The target was a RelE addiction module toxin from Bacteroidota: MKKDETYREIIFTEEFEQFLNQLDNKIKNKYDDAIVLLRGTYVLNTKFVKKIVGVDQLYELRISIGYNEYRSIIFSIDHDNIIQATKLILLNGFLKKGTKDYRKEIKNAINILKRL

The starting binder was a nanobody: QVQLVESGGGVVQPGRSLRLSCAASGFSFKLISMGWYRQAPGKQRELVASISSSGGSTNYADSVKGRFTISRDNSKNTMYLQMNSLKPEDTAVYYCAKIRSTLRGRDVPYWGQGTQVTVSS

Co-folded model of the target and the binder:
Amino acid sequence: MKKDETYREIIFTEEFEQFLNQLDNKIKNKYDDAIVLLRGTYVLNTKFVKKIVGVDQLYELRISIGYNEYRSIIFSIDHDNIIQATKLILLNGFLKKGTKDYRKEIKNAINILKRL
Amino acid sequence: QVQLVESGGGVVQPGRSLRLSCAASGFSFKLISMGWYRQAPGKQRELVASISSSGGSTNYADSVKGRFTISRDNSKNTMYLQMNSLKPEDTAVYYCAKIRSTLRGRDVPYWGQGTQVTVSS
Repeated sequence: MKKDETYREIIFTEEFEQFLNQLDNKIKNKYDDAIVLLRGTYVLNTKFVKKIVGVDQLYELRISIGYNEYRSIIFSIDHDNIIQATKLILLNGFLKKGTKDYRKEIKNAINILKRL
Repeated sequence: QVQLVESGGGVVQPGRSLRLSCAASGFSFKLISMGWYRQAPGKQRELVASISSSGGSTNYADSVKGRFTISRDNSKNTMYLQMNSLKPEDTAVYYCAKIRSTLRGRDVPYWGQGTQVTVSS
């Protein structure tokens, strides 16, 4: 395919871009590298990208730096199985602080998706 | 804050060359497709060239194919437009553009201030 050198096109929401651009450089660099891998690596392991149970086509991008765990919610536009997907949306990003905060951020991501 | 700063414009004779630069900041440049657009007086802004985030895919307007080359250096957060064999019809303000993928295709959420290119005898 001559369209580009990746397996997946990734759409960034304004919410995700704001999150990414506010990160300190160490975290931002790891996020940038993770996004490059998400675009260009066909097989994605569950330590990197994990399906969110209970919501079709929704996945979490998982980035750990030291003891801090960052998450971004991904919607797979064209396939239920993210490995086969060619078009994804990165909806938001957050530092995971606990289960209640995590559930809140999943709801926030779903609301962002509904407004697109 | 997103900033796109064009440089390298000027007044040149037909047949000569110019190289435009766009210095980018305030976003993850290496993740983002970029483009050069131009607007001549009384005309609509038109795409001149675009380049994928990796630099591996480029597109050109028919009117500039074979004469203009878009490139990028992700280590310097800079995009370039090499403009050879310039014609009076290339006279325009040239804009650096951040290109965003959307559900409906692509749009340009942010433009630079522009740099004037004038090709005259």

The site spanned a target strand bearing Glu9, Ile11 and Phe12 and helices bearing Glu17, Asp32, Asp33, Ile35 and Arg39, mixing hydrophobic surface with mostly negative charge. All structures and binding changes here came from computational prediction, not measurement. Residues are numbered sequentially along each chain, not by an antibody scheme.

In the nanobody's CDR1 loop, the Gly26 backbone hydrogen-bonded to target Asn21, and Ser28 to Asp32. Binder Lys30 paired with Asp33, while Leu31 and Ile32 lay against Phe12. In CDR3, Lys98 paired with target Glu17, Ser101 hydrogen-bonded to Glu9, and Leu103 rested on Ile11 and Leu116. Each mutant was built on the best design so far, the baseline, and compared with it.

With Phe27Tyr/Arg100Ser applied, predicted binding was greatly reduced. In CDR1, Phe27 had only grazed target Asn21 and Lys28, and Arg100 in CDR3 had no consistent partner. The mutant could not be placed reliably, and those sparse contacts did not explain why.

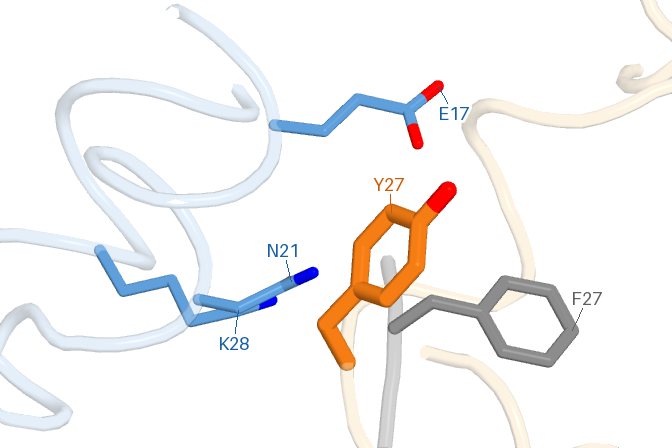
Phe27Tyr overlaid on the baseline pose near target Glu17, Asn21 and Lys28, with the old side chain gray, the new one orange and target residues blue. These views use one predicted model apiece and draw its polar contacts as dashes; the discussion ignores those that don't recur across predictions.

When Gly56Pro/Ser57Met was introduced into CDR2, modelled binding declined sharply and the pose became uncertain. Gly56 had made no lasting contact, and Ser57 had just brushed target Asp4. Proline restricts the backbone far more than glycine, so the loop's shape may have suffered.

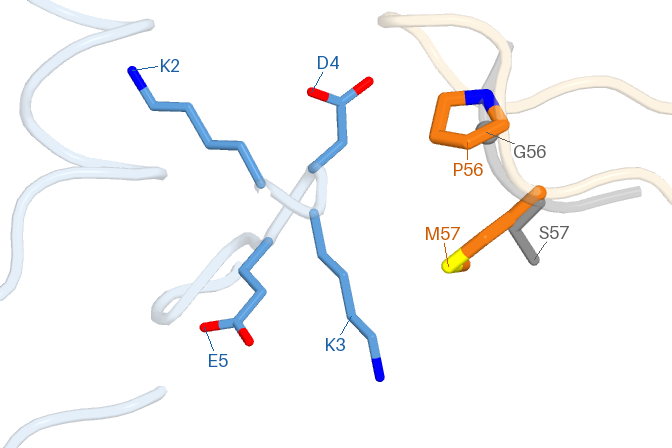
Gly56Pro/Ser57Met beside target Lys2, Lys3, Asp4 and Glu5.

The Ser28Gly/Arg100His/Leu103Gly mutant was dropped, as it was predicted to bind far worse and had no clear pose. The glycines removed the hydroxyl that bonded to target Asp32 and the hydrophobic side chain covering Ile11 and Leu116. Either loss could have mattered, as could the histidine.

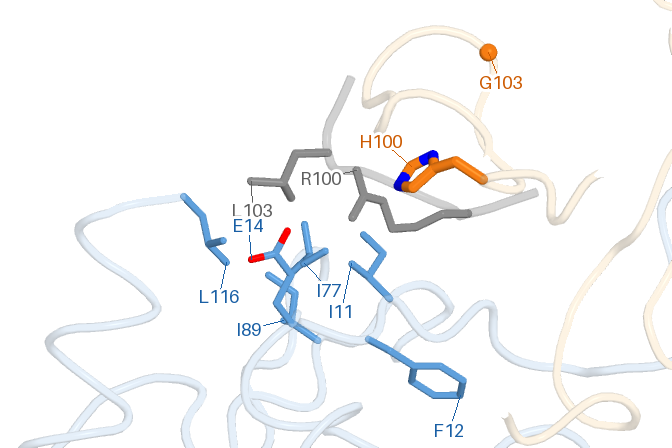
Arg100His/Leu103Gly overlaid on the baseline pose near target Ile11, Phe12, Ile89 and Leu116.

With Phe27His/Leu31Asn in CDR1, expected binding was much weaker and the placement unreliable. Leu31 had nestled among target Phe12, Asp32 and Ile35, its backbone hydrogen-bonded to Arg39. Polar asparagine probably suited that largely greasy spot poorly, though its effect could not be separated from the histidine's.

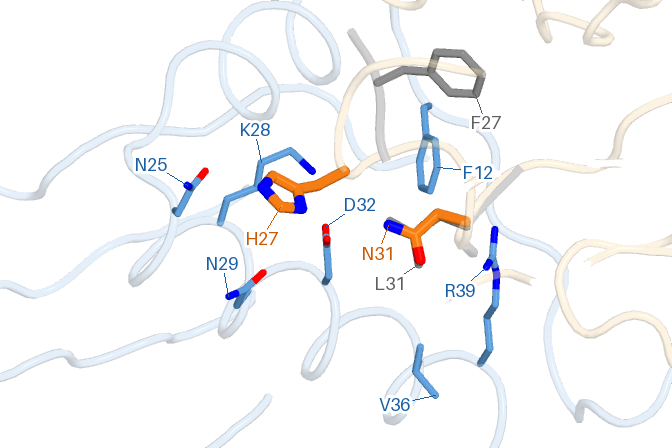
Phe27His/Leu31Asn superimposed on the baseline pose, with target Phe12, Lys28, Asp32 and Arg39.

When Ser28Tyr/Ser57Asp entered the baseline, computed binding declined, and no dependable pose emerged. Tyrosine may have been too long to reproduce serine's hydrogen bond to target Asp32. The aspartate, meanwhile, put negative charge at a position near target Asp4, inviting repulsion.

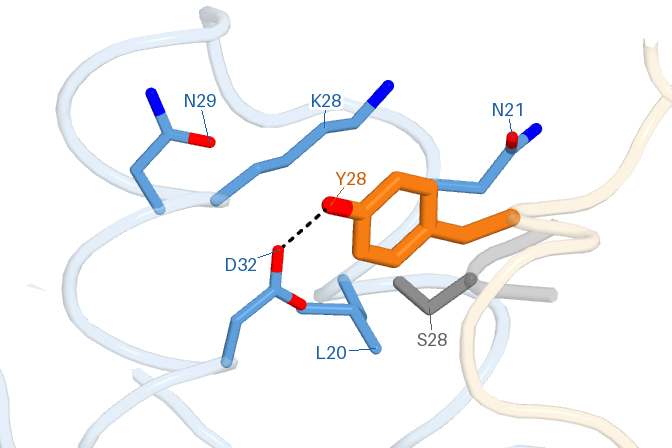
Ser28Tyr among target Leu20, Asn21, Lys28 and Asp32.

The Phe27Trp/Ser28Asn/Arg100Asn mutant was discarded, with far poorer predicted binding and an unresolved pose. Of the replaced residues, only Ser28 had held a firm contact, to target Asp32. Asparagine can also donate hydrogen bonds, but its reach differs, and the bulkier tryptophan next door may have shifted CDR1.

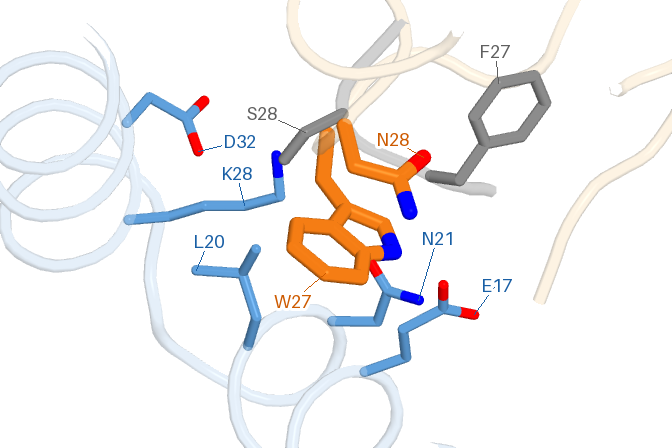
Phe27Trp/Ser28Asn laid over the baseline pose near target Asn21, Lys28 and Asp32.

With Phe27Asn/Ser54Ala applied, modelled binding fell steeply, leaving no trustworthy pose. Ser54 in CDR2 had lacked a regular partner, and Phe27 had only skimmed target Asn21 and Lys28, so contacts offered little explanation. Perhaps the phenylalanine supported the shape of CDR1 itself.

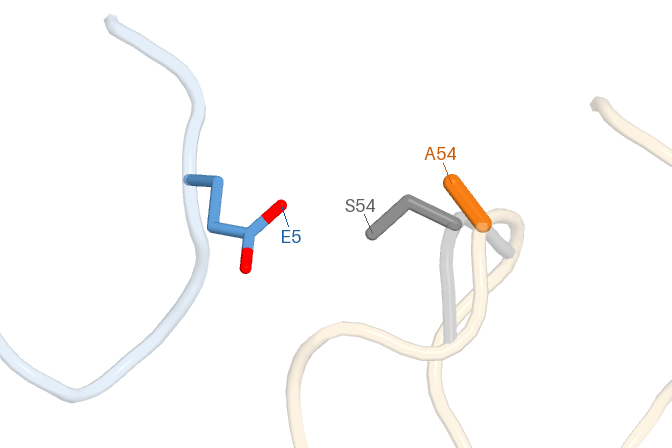
Ser54Ala overlaid on the baseline pose beside target Glu5.

When Ser53Pro/Arg100Lys was introduced, predicted binding improved, and this mutant became the baseline. Where arginine had found no stable partner, Lys100 formed a salt bridge with target Glu17 and a hydrogen bond to the backbone of Phe12. Lysine's compact charged tip may have fitted between them better than arginine's broad one. In CDR2, Pro53 only brushed target Arg39, as serine had, but it could have contributed by stiffening the loop.

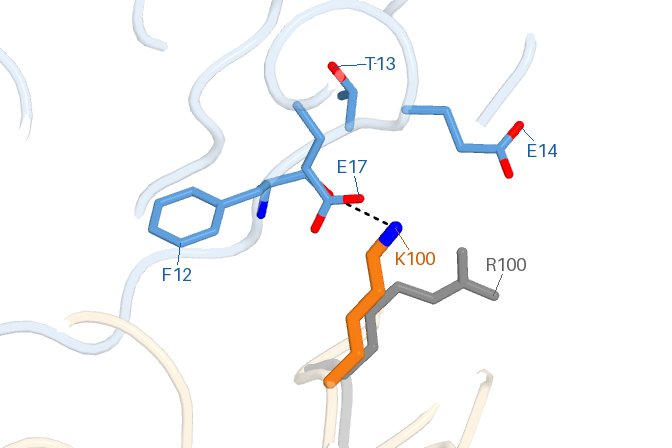
Arg100Lys with target Phe12, Thr13, Glu14 and Glu17.

The Ser28Arg/Leu31Phe mutant was rejected, since it was expected to bind far worse and could not be positioned with confidence. In the baseline, Ser28 hydrogen-bonded to target Lys28 and Asp32, and Leu31 sat against Phe12 and Ile35. Arginine complements an acid and phenylalanine is hydrophobic, but their bulk may have outweighed that chemistry.

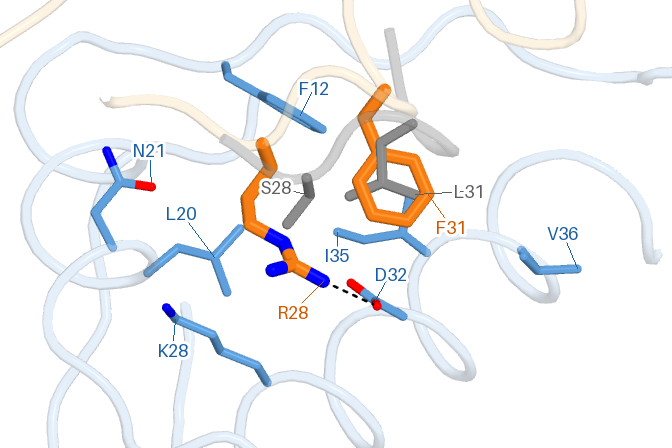
Ser28Arg/Leu31Phe near target Phe12, Lys28, Asp32 and Ile35.

With Ser54Tyr/Gly56Ser/Lys100Leu in place, computed binding was greatly reduced and the pose was in doubt. Leucine could not supply lysine's bonds to target Glu17 and the Phe12 backbone. CDR2 may have suffered too, because in this baseline Ser54 hydrogen-bonded to target Asp4, with Gly56 close by.

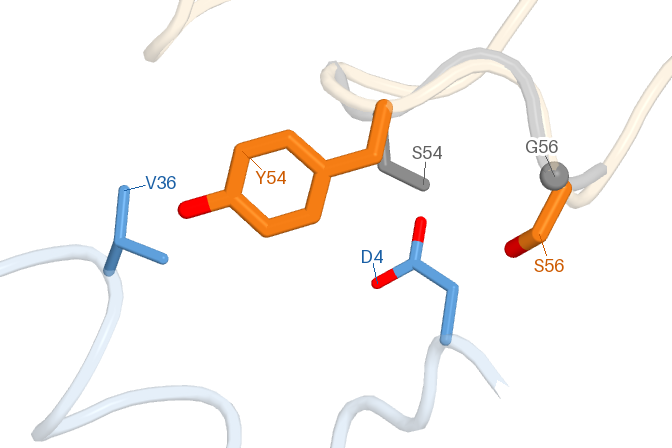
Ser54Tyr/Gly56Ser superimposed on the baseline pose, with target Asp4 and Val36.

When Ile32Tyr/Ser54Asn was added, modelled binding improved, and both mutations were carried forward. Binder Tyr32 kept isoleucine's contact with target Phe12 and added a hydrogen bond to Glu17, against which Lys100 now also packed. A ring tipped with a hydroxyl plausibly suited this boundary between hydrophobic and acidic surface. Asn54 lost serine's bond to target Asp4 and only grazed Glu5 and Thr6, though neither mutation was tested alone.

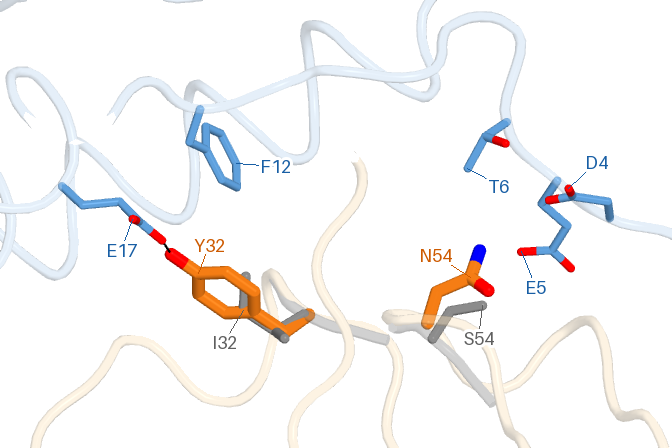
Ile32Tyr/Ser54Asn with target Asp4, Glu5, Thr6, Phe12 and Glu17.

The Ile99Leu/Asp107Thr mutant brought no real gain or loss in predicted binding, so the baseline stayed. Neither CDR3 position engaged the target consistently before or after, which may be why even removing a charge made little difference.

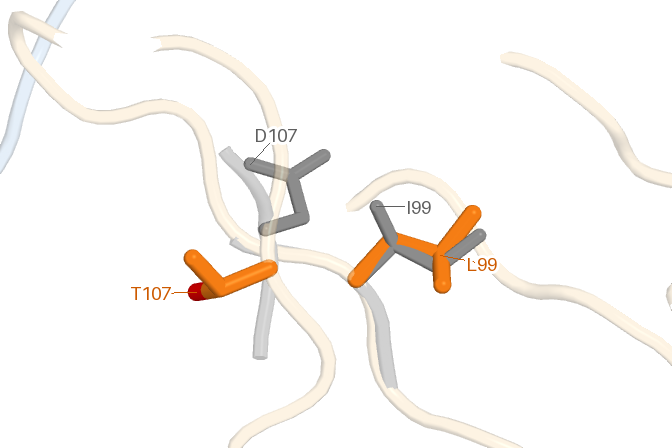
Ile99Leu/Asp107Thr, with no target residue near enough to draw.

With Gly26Ala/Lys30Thr/Tyr32Leu applied to CDR1, expected binding dropped heavily, with no reliable placement. Gly26 had by then only a glancing contact with target Asn21. However, threonine could not keep Lys30's salt bridge to target Asp33, and leucine lacked the hydroxyl that reached Glu17. Leaving those acids less well partnered was a likely cost.

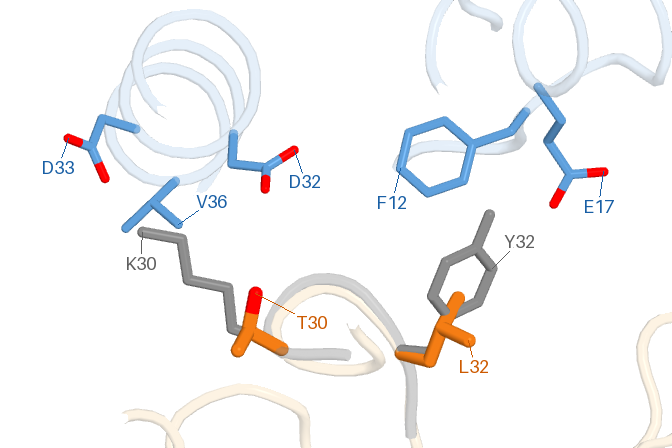
Lys30Thr/Tyr32Leu laid over the baseline pose near target Phe12, Glu17, Asp32 and Asp33.

When Ser28Asp/Leu31Ile went into the baseline, computed binding declined sharply and the pose was unsettled. Aspartate replaced a hydrogen bond donor with a like charge facing target Asp32. Isoleucine matches leucine in size but branches nearer the backbone, so it may also have fitted less well against target Phe12 and Ile35.

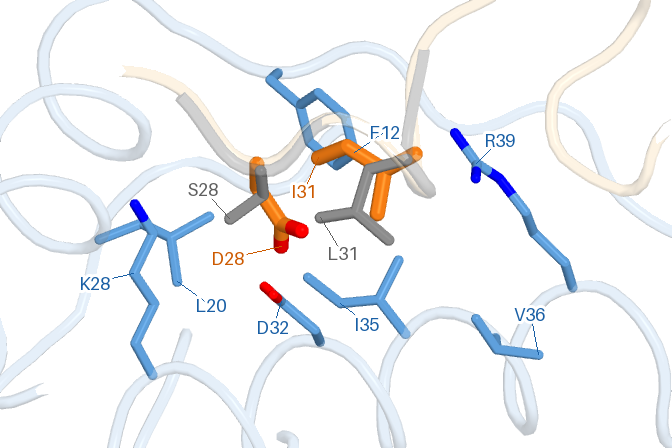
Ser28Asp/Leu31Ile overlaid on the baseline pose, with target Phe12, Lys28, Asp32 and Ile35.

The Leu31Asp/Gly56Tyr/Thr102Ser mutant was dropped, with much weaker predicted binding and no convincing pose. Gly56 had only skirted target Lys2 and Asp4, and Thr102 in CDR3 had brushed Ile11. Aspartate at binder position 31 looked the clearest mismatch, putting charge beside hydrophobic Phe12 and Ile35 and acidic Asp32 on the target.

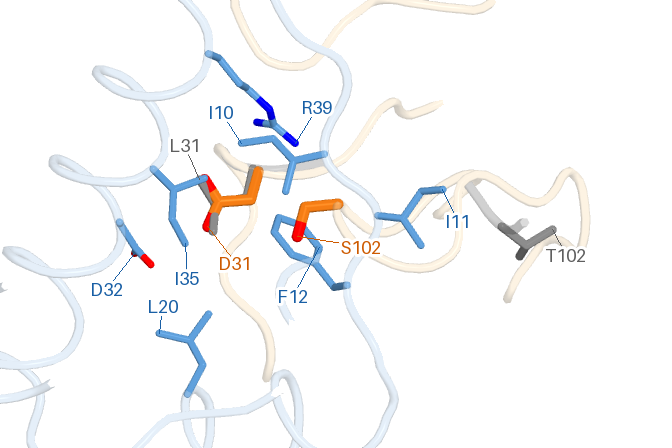
Leu31Asp/Thr102Ser superimposed on the baseline pose near target Ile11, Phe12, Asp32 and Ile35.

With Ser28Lys/Leu31Tyr/Ser101Tyr applied, modelled binding was far lower and the arrangement uncertain. Each mutation enlarged a residue already in contact: Ser28 with target Asp32, Leu31 with the Phe12 patch, and Ser101 with Glu9. Crowding was a plausible cause.

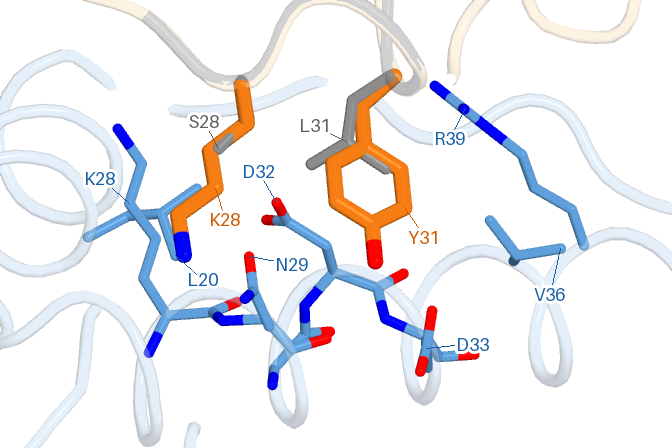
Ser28Lys/Leu31Tyr laid over the baseline pose near target Leu20, Asp32, Asp33 and Arg39.

When Ser33Ala/Arg106Leu/Asp107Thr was introduced, predicted binding improved, making this the new baseline. Position 33 in CDR1 and positions 106 and 107 in CDR3 had no persistent target contact before or after, so the contacts did not explain the gain. An effect on loop shape was possible. Asp107Thr had earlier been neutral alongside Ile99Leu, hinting that the other mutations, or the combination, mattered.

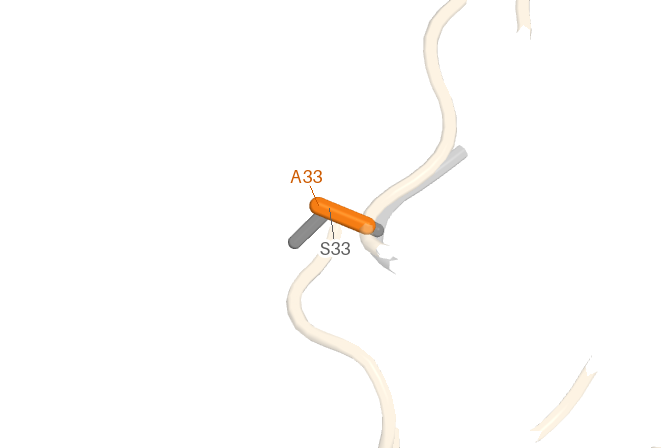
Ser33Ala, with no target residue close enough to show.

The Lys30His/Gly56Glu/Ser101Trp mutant was set aside, as it was computed to bind far worse and lacked a well-defined pose. Histidine, being mostly neutral, was probably a poor substitute in the salt bridge to target Asp33. Tryptophan removed the small hydroxyl that bonded to Glu9, and glutamate added charge where glycine had lightly touched target Lys3 and Asp4.

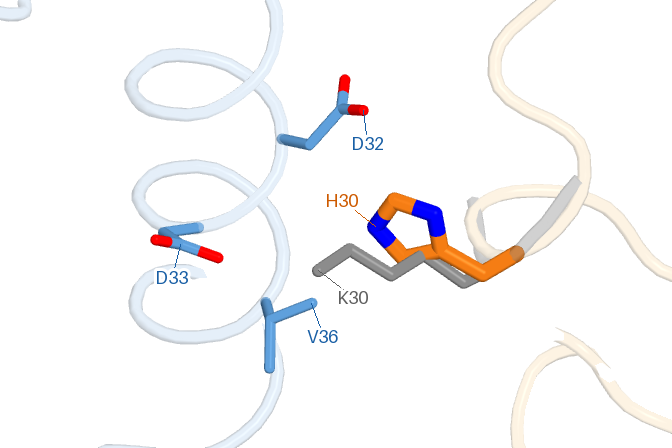
Lys30His beside target Asp32, Asp33 and Val36.

The best design overall carried Ile32Tyr/Ser33Ala/Ser53Pro/Ser54Asn/Arg100Lys/Arg106Leu/Asp107Thr: QVQLVESGGGVVQPGRSLRLSCAASGFSFKLYAMGWYRQAPGKQRELVASISPNGGSTNYADSVKGRFTISRDNSKNTMYLQMNSLKPEDTAVYYCAKIKSTLRGLTVPYWGQGTQVTVSS

It was predicted to bind far better than the starting nanobody, with a confidently modelled interface. In this complex, binder Pro53 rested against target Arg39, and Asn54 hydrogen-bonded to Asp4.

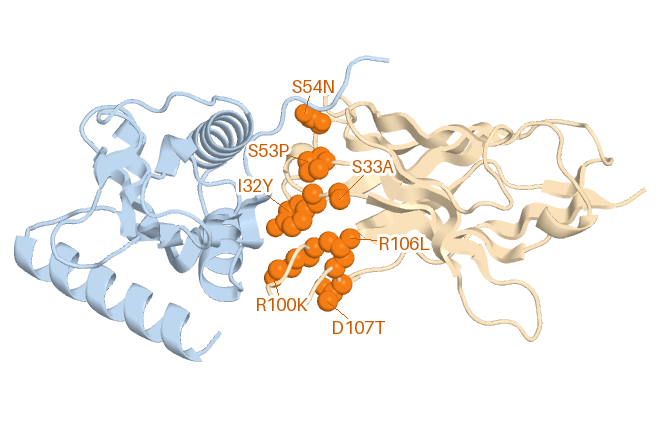
The whole final complex, with the target pale blue, the binder pale orange and side chains that differ from the start as orange spheres.

Against this target, the predictions favored well-fitted hydrophobic side chains surrounded by partners for the site's acids. Binder Leu31 covered target Phe12 and Ile35, while Leu103 covered Ile11, Ile89 and Leu116. Tyrosine at binder position 32 and lysine at 100 each linked target Phe12 with Glu17. Elsewhere, the favored binder offered a positive Lys30 to target Asp33, and small hydrogen bond donors to other acids: Ser28 to Asp32, Ser101 to Glu9 and Asn54 to Asp4.

The predictions disfavored mutants that replaced binder Ser28 or Leu31, even conservatively, put a large ring at 101, or removed the positive charge at 30 or 100. Mutants that altered Phe27 or Gly56 also fared badly, despite those residues' slight contacts. Because mutations always came in groups, these preferences remained inferences, but together they favored keeping the close packing intact while adding polar contacts around target Glu17.